# A minibinder against a cyanobacterial SCP domain

The binder covers an exposed strand edge, with its neighbouring loops and helices, on an SCP domain-containing protein from Cyanophyceae. The 80-residue minibinder lays its second strand and the following loop along that edge, with an arginine-rich helix alongside.

Target: MKSHKLGLTLLLITSVIGGCHWLETSVPEPSQGGNVLTARANENLRALEVAAHEQVNAYRQRQGLSPLELDERVSAIARRHSQDMASGEVPFSHDGVEDRYEAIGELISYRQVAENVAYNFGHSDPVQQAVEGWIESPGHERNMTGDYVISGMGIAVNAEGEYYFTQLFVRPR

Starting binder: MTEEERRAARRIARAQRWARSAPESARRRRRRARQRRPRRYRPAYDDDDAGATLRVTFDGGKLPIHLTLDPAPAWEVDDD

A model of the two together, with the target as the first chain:
Amino acid sequence: MKSHKLGLTLLLITSVIGGCHWLETSVPEPSQGGNVLTARANENLRALEVAAHEQVNAYRQRQGLSPLELDERVSAIARRHSQDMASGEVPFSHDGVEDRYEAIGELISYRQVAENVAYNFGHSDPVQQAVEGWIESPGHERNMTGDYVISGMGIAVNAEGEYYFTQLFVRPR
Amino acid sequence: MTEEERRAARRIARAQRWARSAPESARRRRRRARQRRPRRYRPAYDDDDAGATLRVTFDGGKLPIHLTLDPAPAWEVDDD
């Protein structure tokens, strides 16, 4: 009886090298690693962004307010900040918020903009934790229930499993 | 102390530093905003007292962390 537990590694290595590990012309290729896994991770983060946005809107609905419209361009701005925090390029902070507000202004003529950020680690539902934390904080809750129309939500996670959240709120002219 | 416990301690210490830095970071942002933005953009509220909320929960040797920073001032645009 032969063990093929080395098989995943052996499959990836022997399909390249050959020998007693001859390769068929159709031997399964090693995964594109970063491309496939990165694409699934990005899809998961996009789903979390939508879930966070929906939880904010569920709260607004309970408060008798109209839902915010999720704008992907505004989400891209928010996401970049979350990514910069997750990579350590900037600390967990509002640093660069002036640039983000100006970037929004290039997309949307606005009357008002605002920003909420959150960080968490070790929670089974990091989105729920972030949104509930904002609800329980008067300043953040003020933004969540503000007279806004458009929002963007950006989420990033680093290799340590640390989640970073940025939400941008926009009241157009 | 285990490696996991050392990582948890470092995480908490960093979160505490972020929380302690929040007021000065808010003052720096306000100074930069005055220097950069046109006069038609103004903060909607004063953030001199900006702070942070750090929660650490004990969970059987795991220490879940949640941190928020008081929001940056909203910007309002004057009518033209």

All structures and binding outcomes here are computed predictions, not measurements. Each variant is made from the running best, initially the starting binder.

## W18→D and R29→H

Q: Would these helix substitutions tighten or loosen the grip on the target?

A: Loosen it, by prediction, so neither is kept. Binder W18 nestles against target F92, Y119 and Y164, whereas aspartate only grazes P91 and F92. Binder H29 retains the contact with target H94 and adds hydrogen bonds to its backbone and to E98. Lost aromatic packing is the likelier cause, though neither substitution is tested alone.

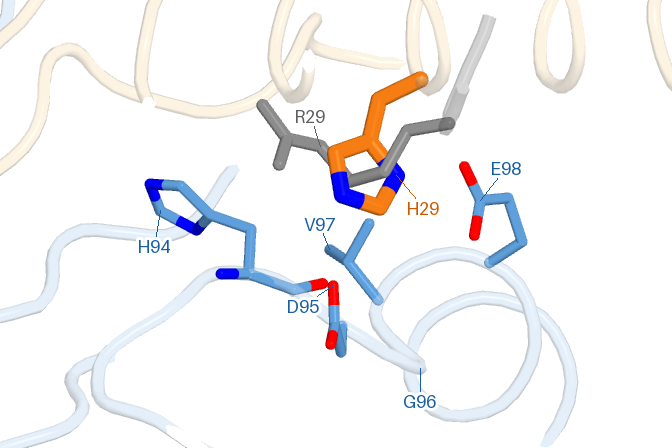
Binder R29→H near target H94, V97 and E98, with the old side chain gray, the new one orange and target residues blue. Dashes in these pictures mark polar contacts in a single prediction; the text follows the consensus of the predictions, so the two can differ.

## H66→F

Q: Can the H66→F variant out-bind the running best?

A: Yes, it is predicted to, and it becomes the running best. In the second strand, histidine rests against target Q129; phenylalanine also reaches G133. Glycine has no side chain, plausibly leaving room for a larger, nonpolar ring. Nearby, binder T68 gains hydrogen bonds to target H140 and the V117 backbone.

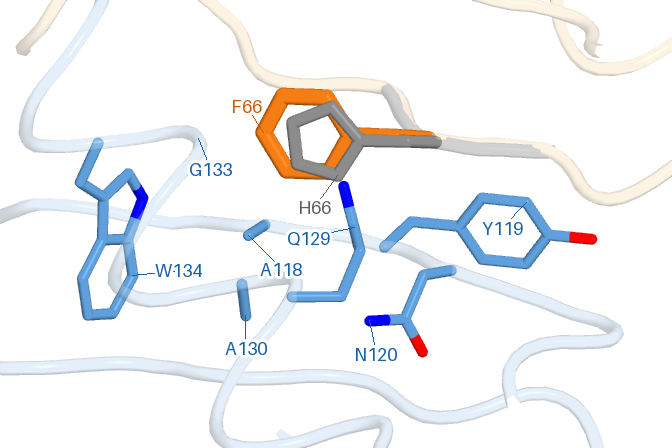
Binder H66→F near target Q129 and G133.

## K62→A and L67→F

Q: Assume both are introduced into the second strand. Is binding predicted to drop?

A: No, it is predicted to stay level, and neither is kept. Binder position 62 only brushes the target either way. Phenylalanine, like leucine, lies against target F92 and Y119 and preserves the backbone pairing with Y119.

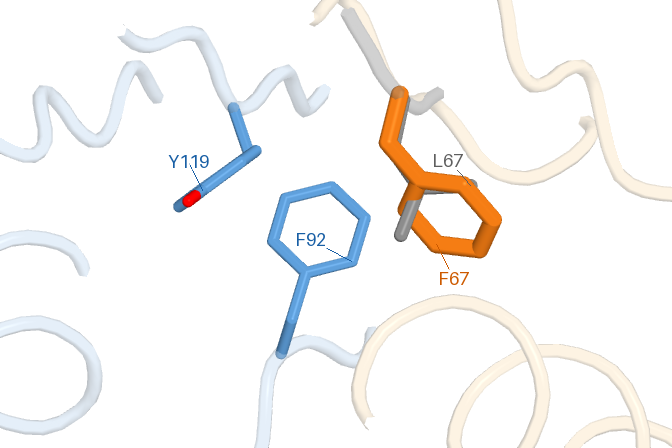
Binder L67→F near target F92 and Y119.

## A72→E

Q: A colleague expects A72→E to bind more poorly than the running best. Do the predictions agree?

A: No, predicted binding is comparable, and alanine stays. In the binder's loop, alanine touches target H94 and V97 and makes a backbone hydrogen bond to H94. Glutamate retains only the H94 packing, at no evident cost.

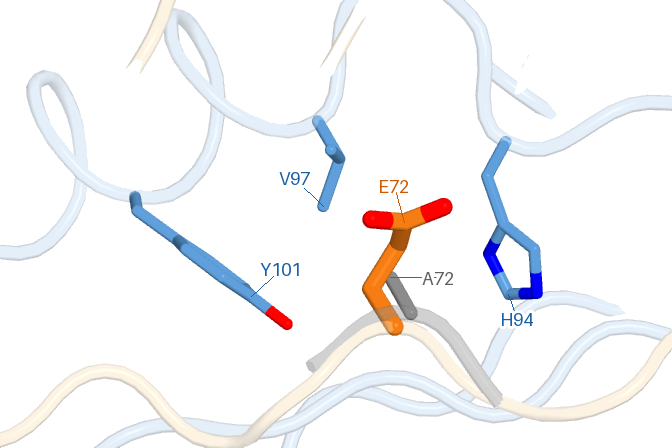
Binder A72→E near target H94 and V97, with the old binder laid onto the new pose.

## T68→Y

Q: Is the T68→Y version a better binder than the running best?

A: No, it is predicted to be far poorer and is dropped. This strand threonine hydrogen-bonds to target H140 and the V117 backbone. Tyrosine trades those bonds for packing against target A118, G133, S137 and H140. Its bulk may fit badly beside the paired strands, despite touching more of the target.

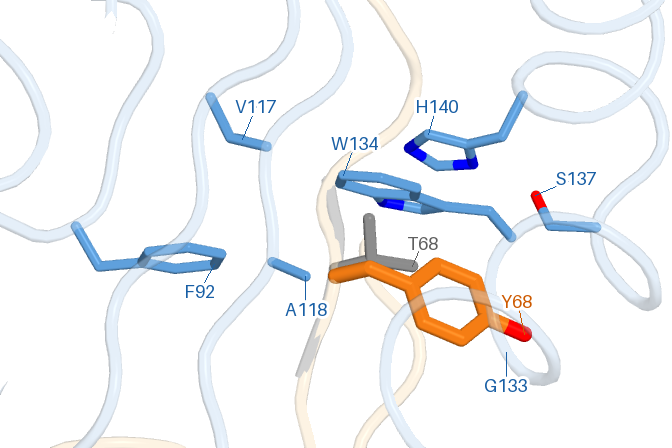
Binder T68→Y near target V117, A118, G133, S137 and H140.

## R36→K

Q: Would R36→K tighten or loosen the grip?

A: Likely neither, by prediction, so arginine stays. From the binder's helix it forms salt bridges with target D99 and E102. The shorter lysine keeps only the D99 bridge, suggesting that the other contributes little.

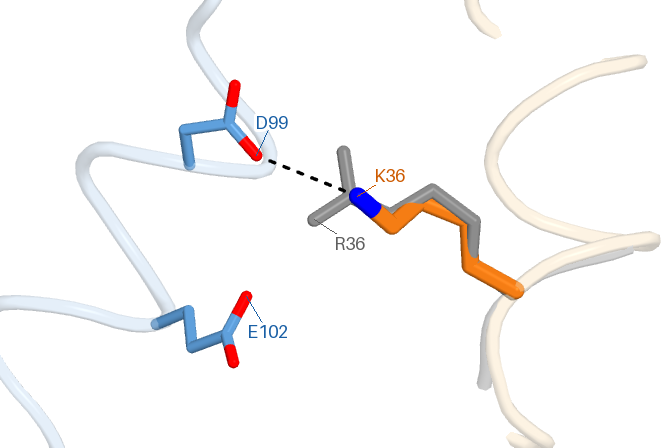
Binder R36→K near target D99 and E102, with the old binder superimposed.

## R36→F and R37→L

Q: Can this double variant out-bind the running best?

A: No, it is predicted to tie and is set aside. Phenylalanine gives up the salt bridges to target D99 and E102, while binder loop position 37 has no lasting contact before or after. These charges appear dispensable.

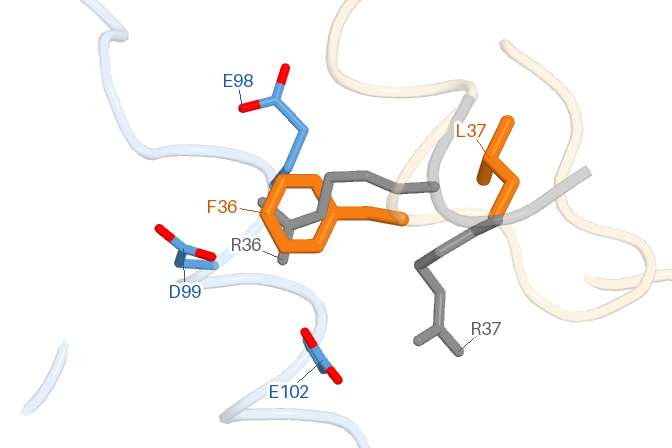
Binder R36→F and R37→L with target E98, D99 and E102, the old binder superimposed.

## F66→L

Q: Assume F66→L is introduced. Is binding predicted to drop?

A: Yes, it is predicted to drop, so phenylalanine stays. Its ring sits against target Q129 and G133, whereas leucine merely skims these and their neighbours. Binder T68 also loses its hydrogen bonds. Hydrophobicity alone seems insufficient at this strand position; size and shape probably matter.

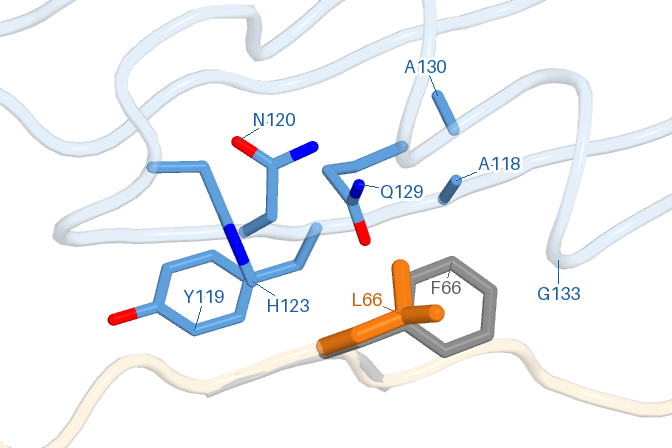
Binder F66→L near target Q129, A130 and G133.

## A72→P

Q: Is it true, as a colleague suspects, that A72→P binds more poorly?

A: No, it is predicted to bind more strongly and becomes the running best. Proline keeps alanine's packing against target H94 and V97. The backbone hydrogen bond to H94 disappears here, but binder L69 gains one. Proline restricts the backbone and may hold the loop in a suitable shape.

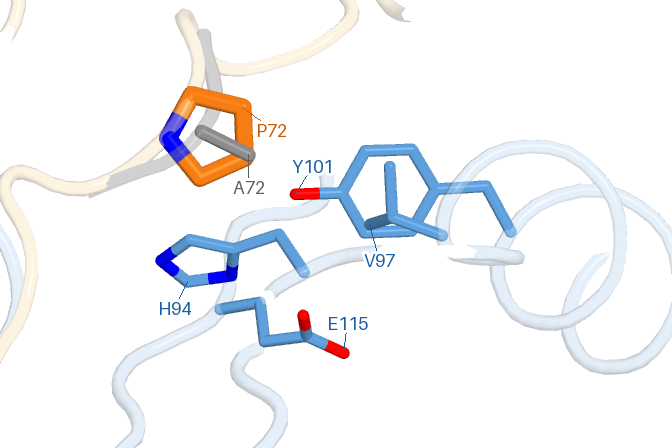
Binder A72→P near target H94 and V97, with the old binder superimposed.

## P23→R

Q: Is the P23→R version a better binder than the running best?

A: No, they are predicted to be on par, and proline stays. Neither side chain at this helix position makes sustained contact with the target.

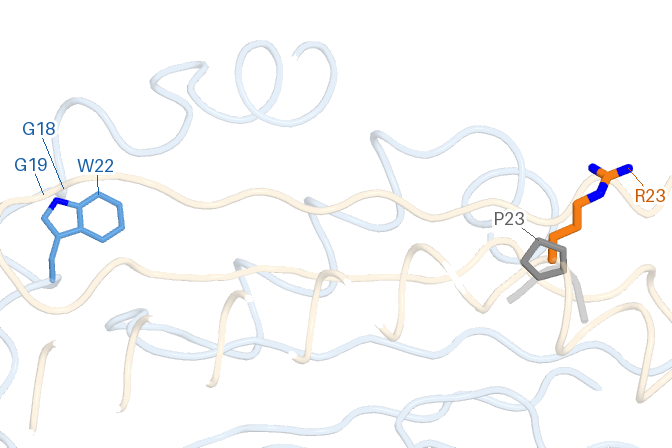
Binder P23→R with target G18, G19 and W22.

## R36→K and E76→T

Q: Would this pair tighten or loosen the grip?

A: Neither is expected, and the pair is not kept. Here lysine bridges from the helix to both target D99 and E102, as arginine does. In the binder's loop, glutamate leans on target Q112, while threonine only grazes R111 and Q112.

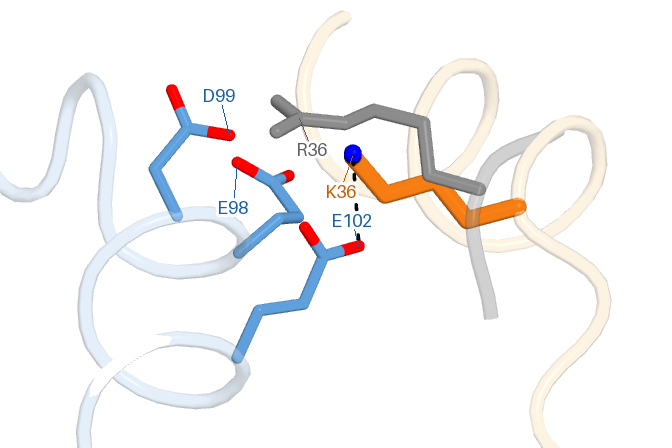
Binder R36→K near target E98, D99 and E102.

## K62→H

Q: Can the K62→H variant out-bind the running best?

A: No, the prediction is a tie, so lysine stays. Histidine loses this strand position's contact with target G122, which apparently adds little.

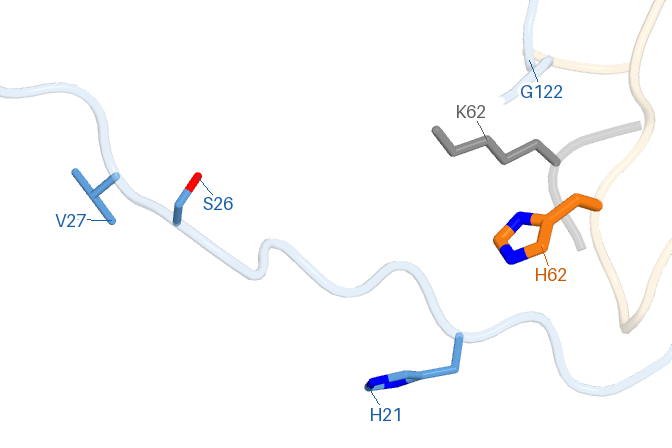
Binder K62→H with target H21, S26, V27 and G122.

## S25→R and P64→T

Q: Assume both are introduced. Is binding predicted to drop?

A: No, it is predicted to rise, and both enter the running best. On the helix, serine scarcely reaches target D95; the longer, positive arginine forms a salt bridge with it and rests against P91. On the strand, threonine keeps proline's contacts with target G122 and H123. The pose also shifts, with binder R11 gaining salt bridges to target E160 and E162, and binder L63 meeting target F121. Better charge pairing is plausible, but neither substitution can be credited alone.

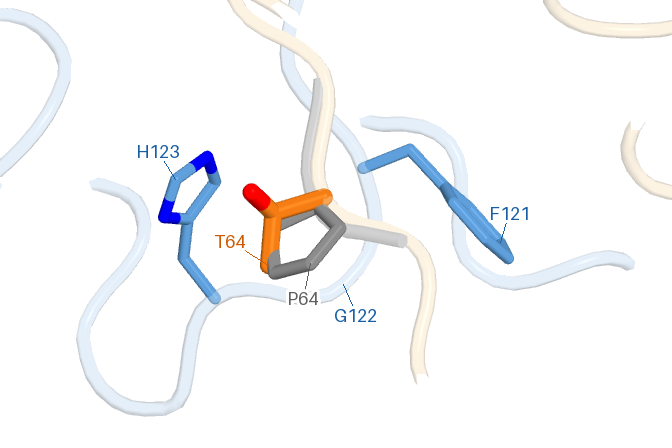
Binder P64→T near target F121, G122 and H123.

## P72→Y

Q: A colleague thinks P72→Y binds more poorly than the running best. Is that so?

A: Yes, the prediction agrees, and proline stays. Tyrosine still touches target H94 and V97, adding Y101 packing and a hydrogen bond to E98. However, binder L69 loses its backbone bond to target H94. Loop shape may matter more than the added contacts.

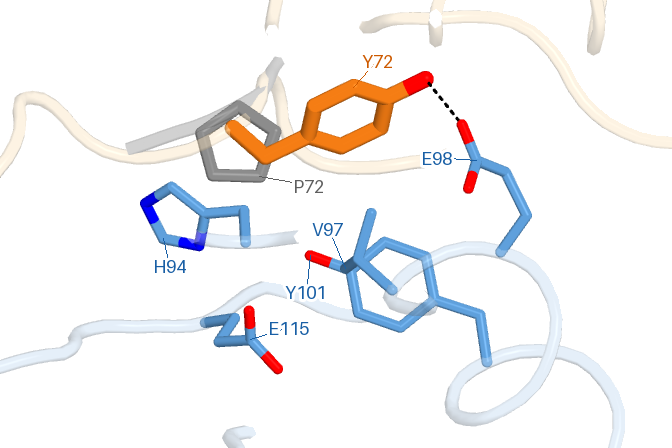
Binder P72→Y near target H94, V97, E98 and Y101.

## W75→E

Q: Is the W75→E version the better binder?

A: No, computed binding is on par, and tryptophan stays. In the loop it lies against target E98 and Y101. Glutamate touches target Y101 and V113 and hydrogen-bonds to Y110. Both pair with the target V113 backbone, which may explain the tolerance for such different side chains.

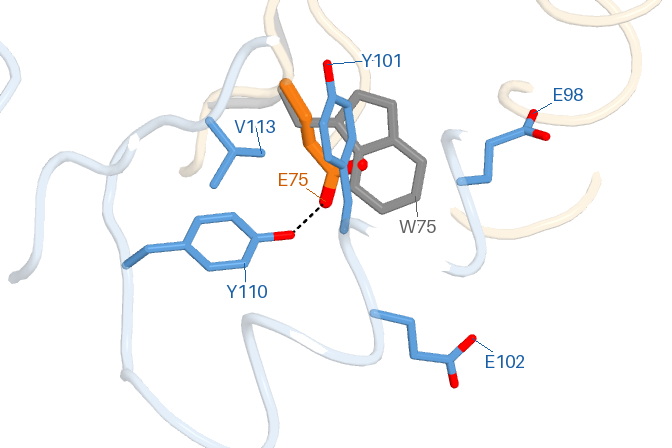
Binder W75→E near target E98, Y101, Y110 and V113.

## T68→I and W75→E

Q: Would these together tighten or loosen the grip?

A: Likely neither, as modelled, so the running best stands. On the strand, isoleucine loses threonine's hydrogen bonds to target V117, W134 and H140 but fits against A118 and H140. The loop glutamate makes the same contacts as it does alone.

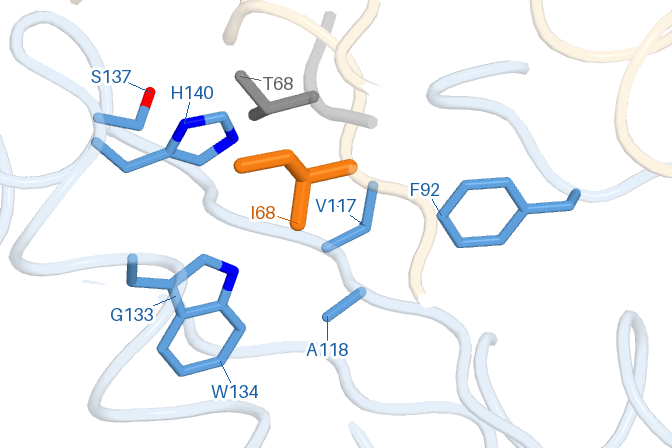
Binder T68→I near target V117, A118, W134 and H140.

## T68→I

Q: Can T68→I alone out-bind the running best?

A: No, it is predicted to tie, and threonine stays. Packing against target A118 and H140 again stands in for the hydrogen bonds. Since isoleucine does without them, the earlier tyrosine penalty more probably reflects size than lost bonds.

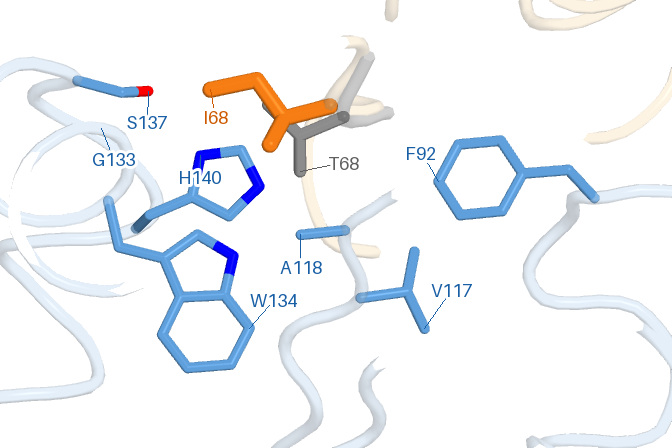
Binder T68→I near target A118 and H140, with the old binder superimposed.

## Y45→F

Q: Assume Y45→F is introduced. Is binding predicted to drop?

A: No, it is predicted to stay level, and tyrosine stays. With or without its hydroxyl, this loop residue only brushes target R142.

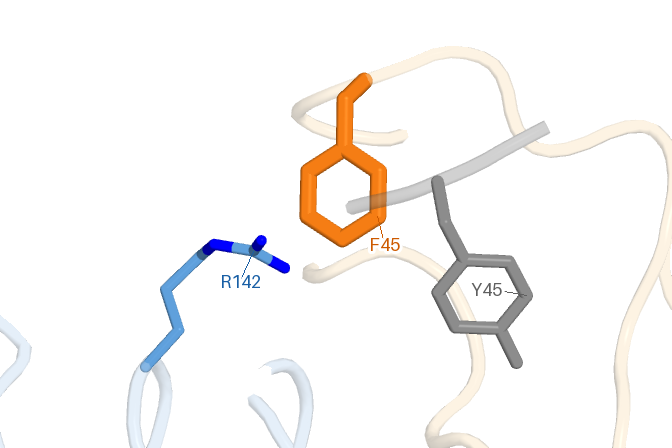
Binder Y45→F near target R142, with the old binder superimposed.

## The final design and what this target wants

The overall best carries S25→R, P64→T, H66→F and A72→P. It is predicted to bind far better than the start, with a confidently modelled interface.

Final binder: MTEEERRAARRIARAQRWARSAPERARRRRRRARQRRPRRYRPAYDDDDAGATLRVTFDGGKLTIFLTLDPPPAWEVDDD

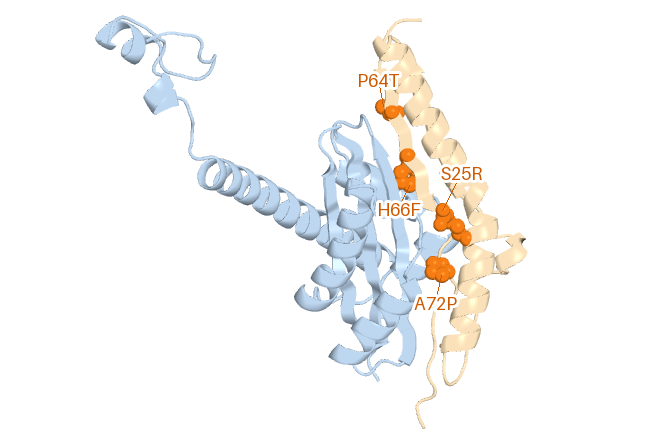
The final complex, with the target pale blue, the binder pale orange and the side chains that differ from the start as orange spheres.

The predictions favor a binder that follows the target's strand edge, with the backbones of binder I65, L67, W75 and V77 pairing with target F121, Y119, V113 and R111, respectively. Along this stretch they favor phenylalanine at binder position 66, a compact branched residue such as threonine or isoleucine at 68, and proline at 72. Leucine and phenylalanine both appear to suit position 67.

On the binder's helix, they favor keeping W18 against the target's aromatic patch and placing R25 by target D95, together with T64 on the strand, although this evidence comes from paired substitutions. Binder positions 23, 36, 37, 45, 62, 75 and 76 tolerate the substitutions tried.

The predictions argue most strongly against tyrosine at binder position 68, and also against leucine at 66, tyrosine in place of proline at 72, and W18→D combined with R29→H.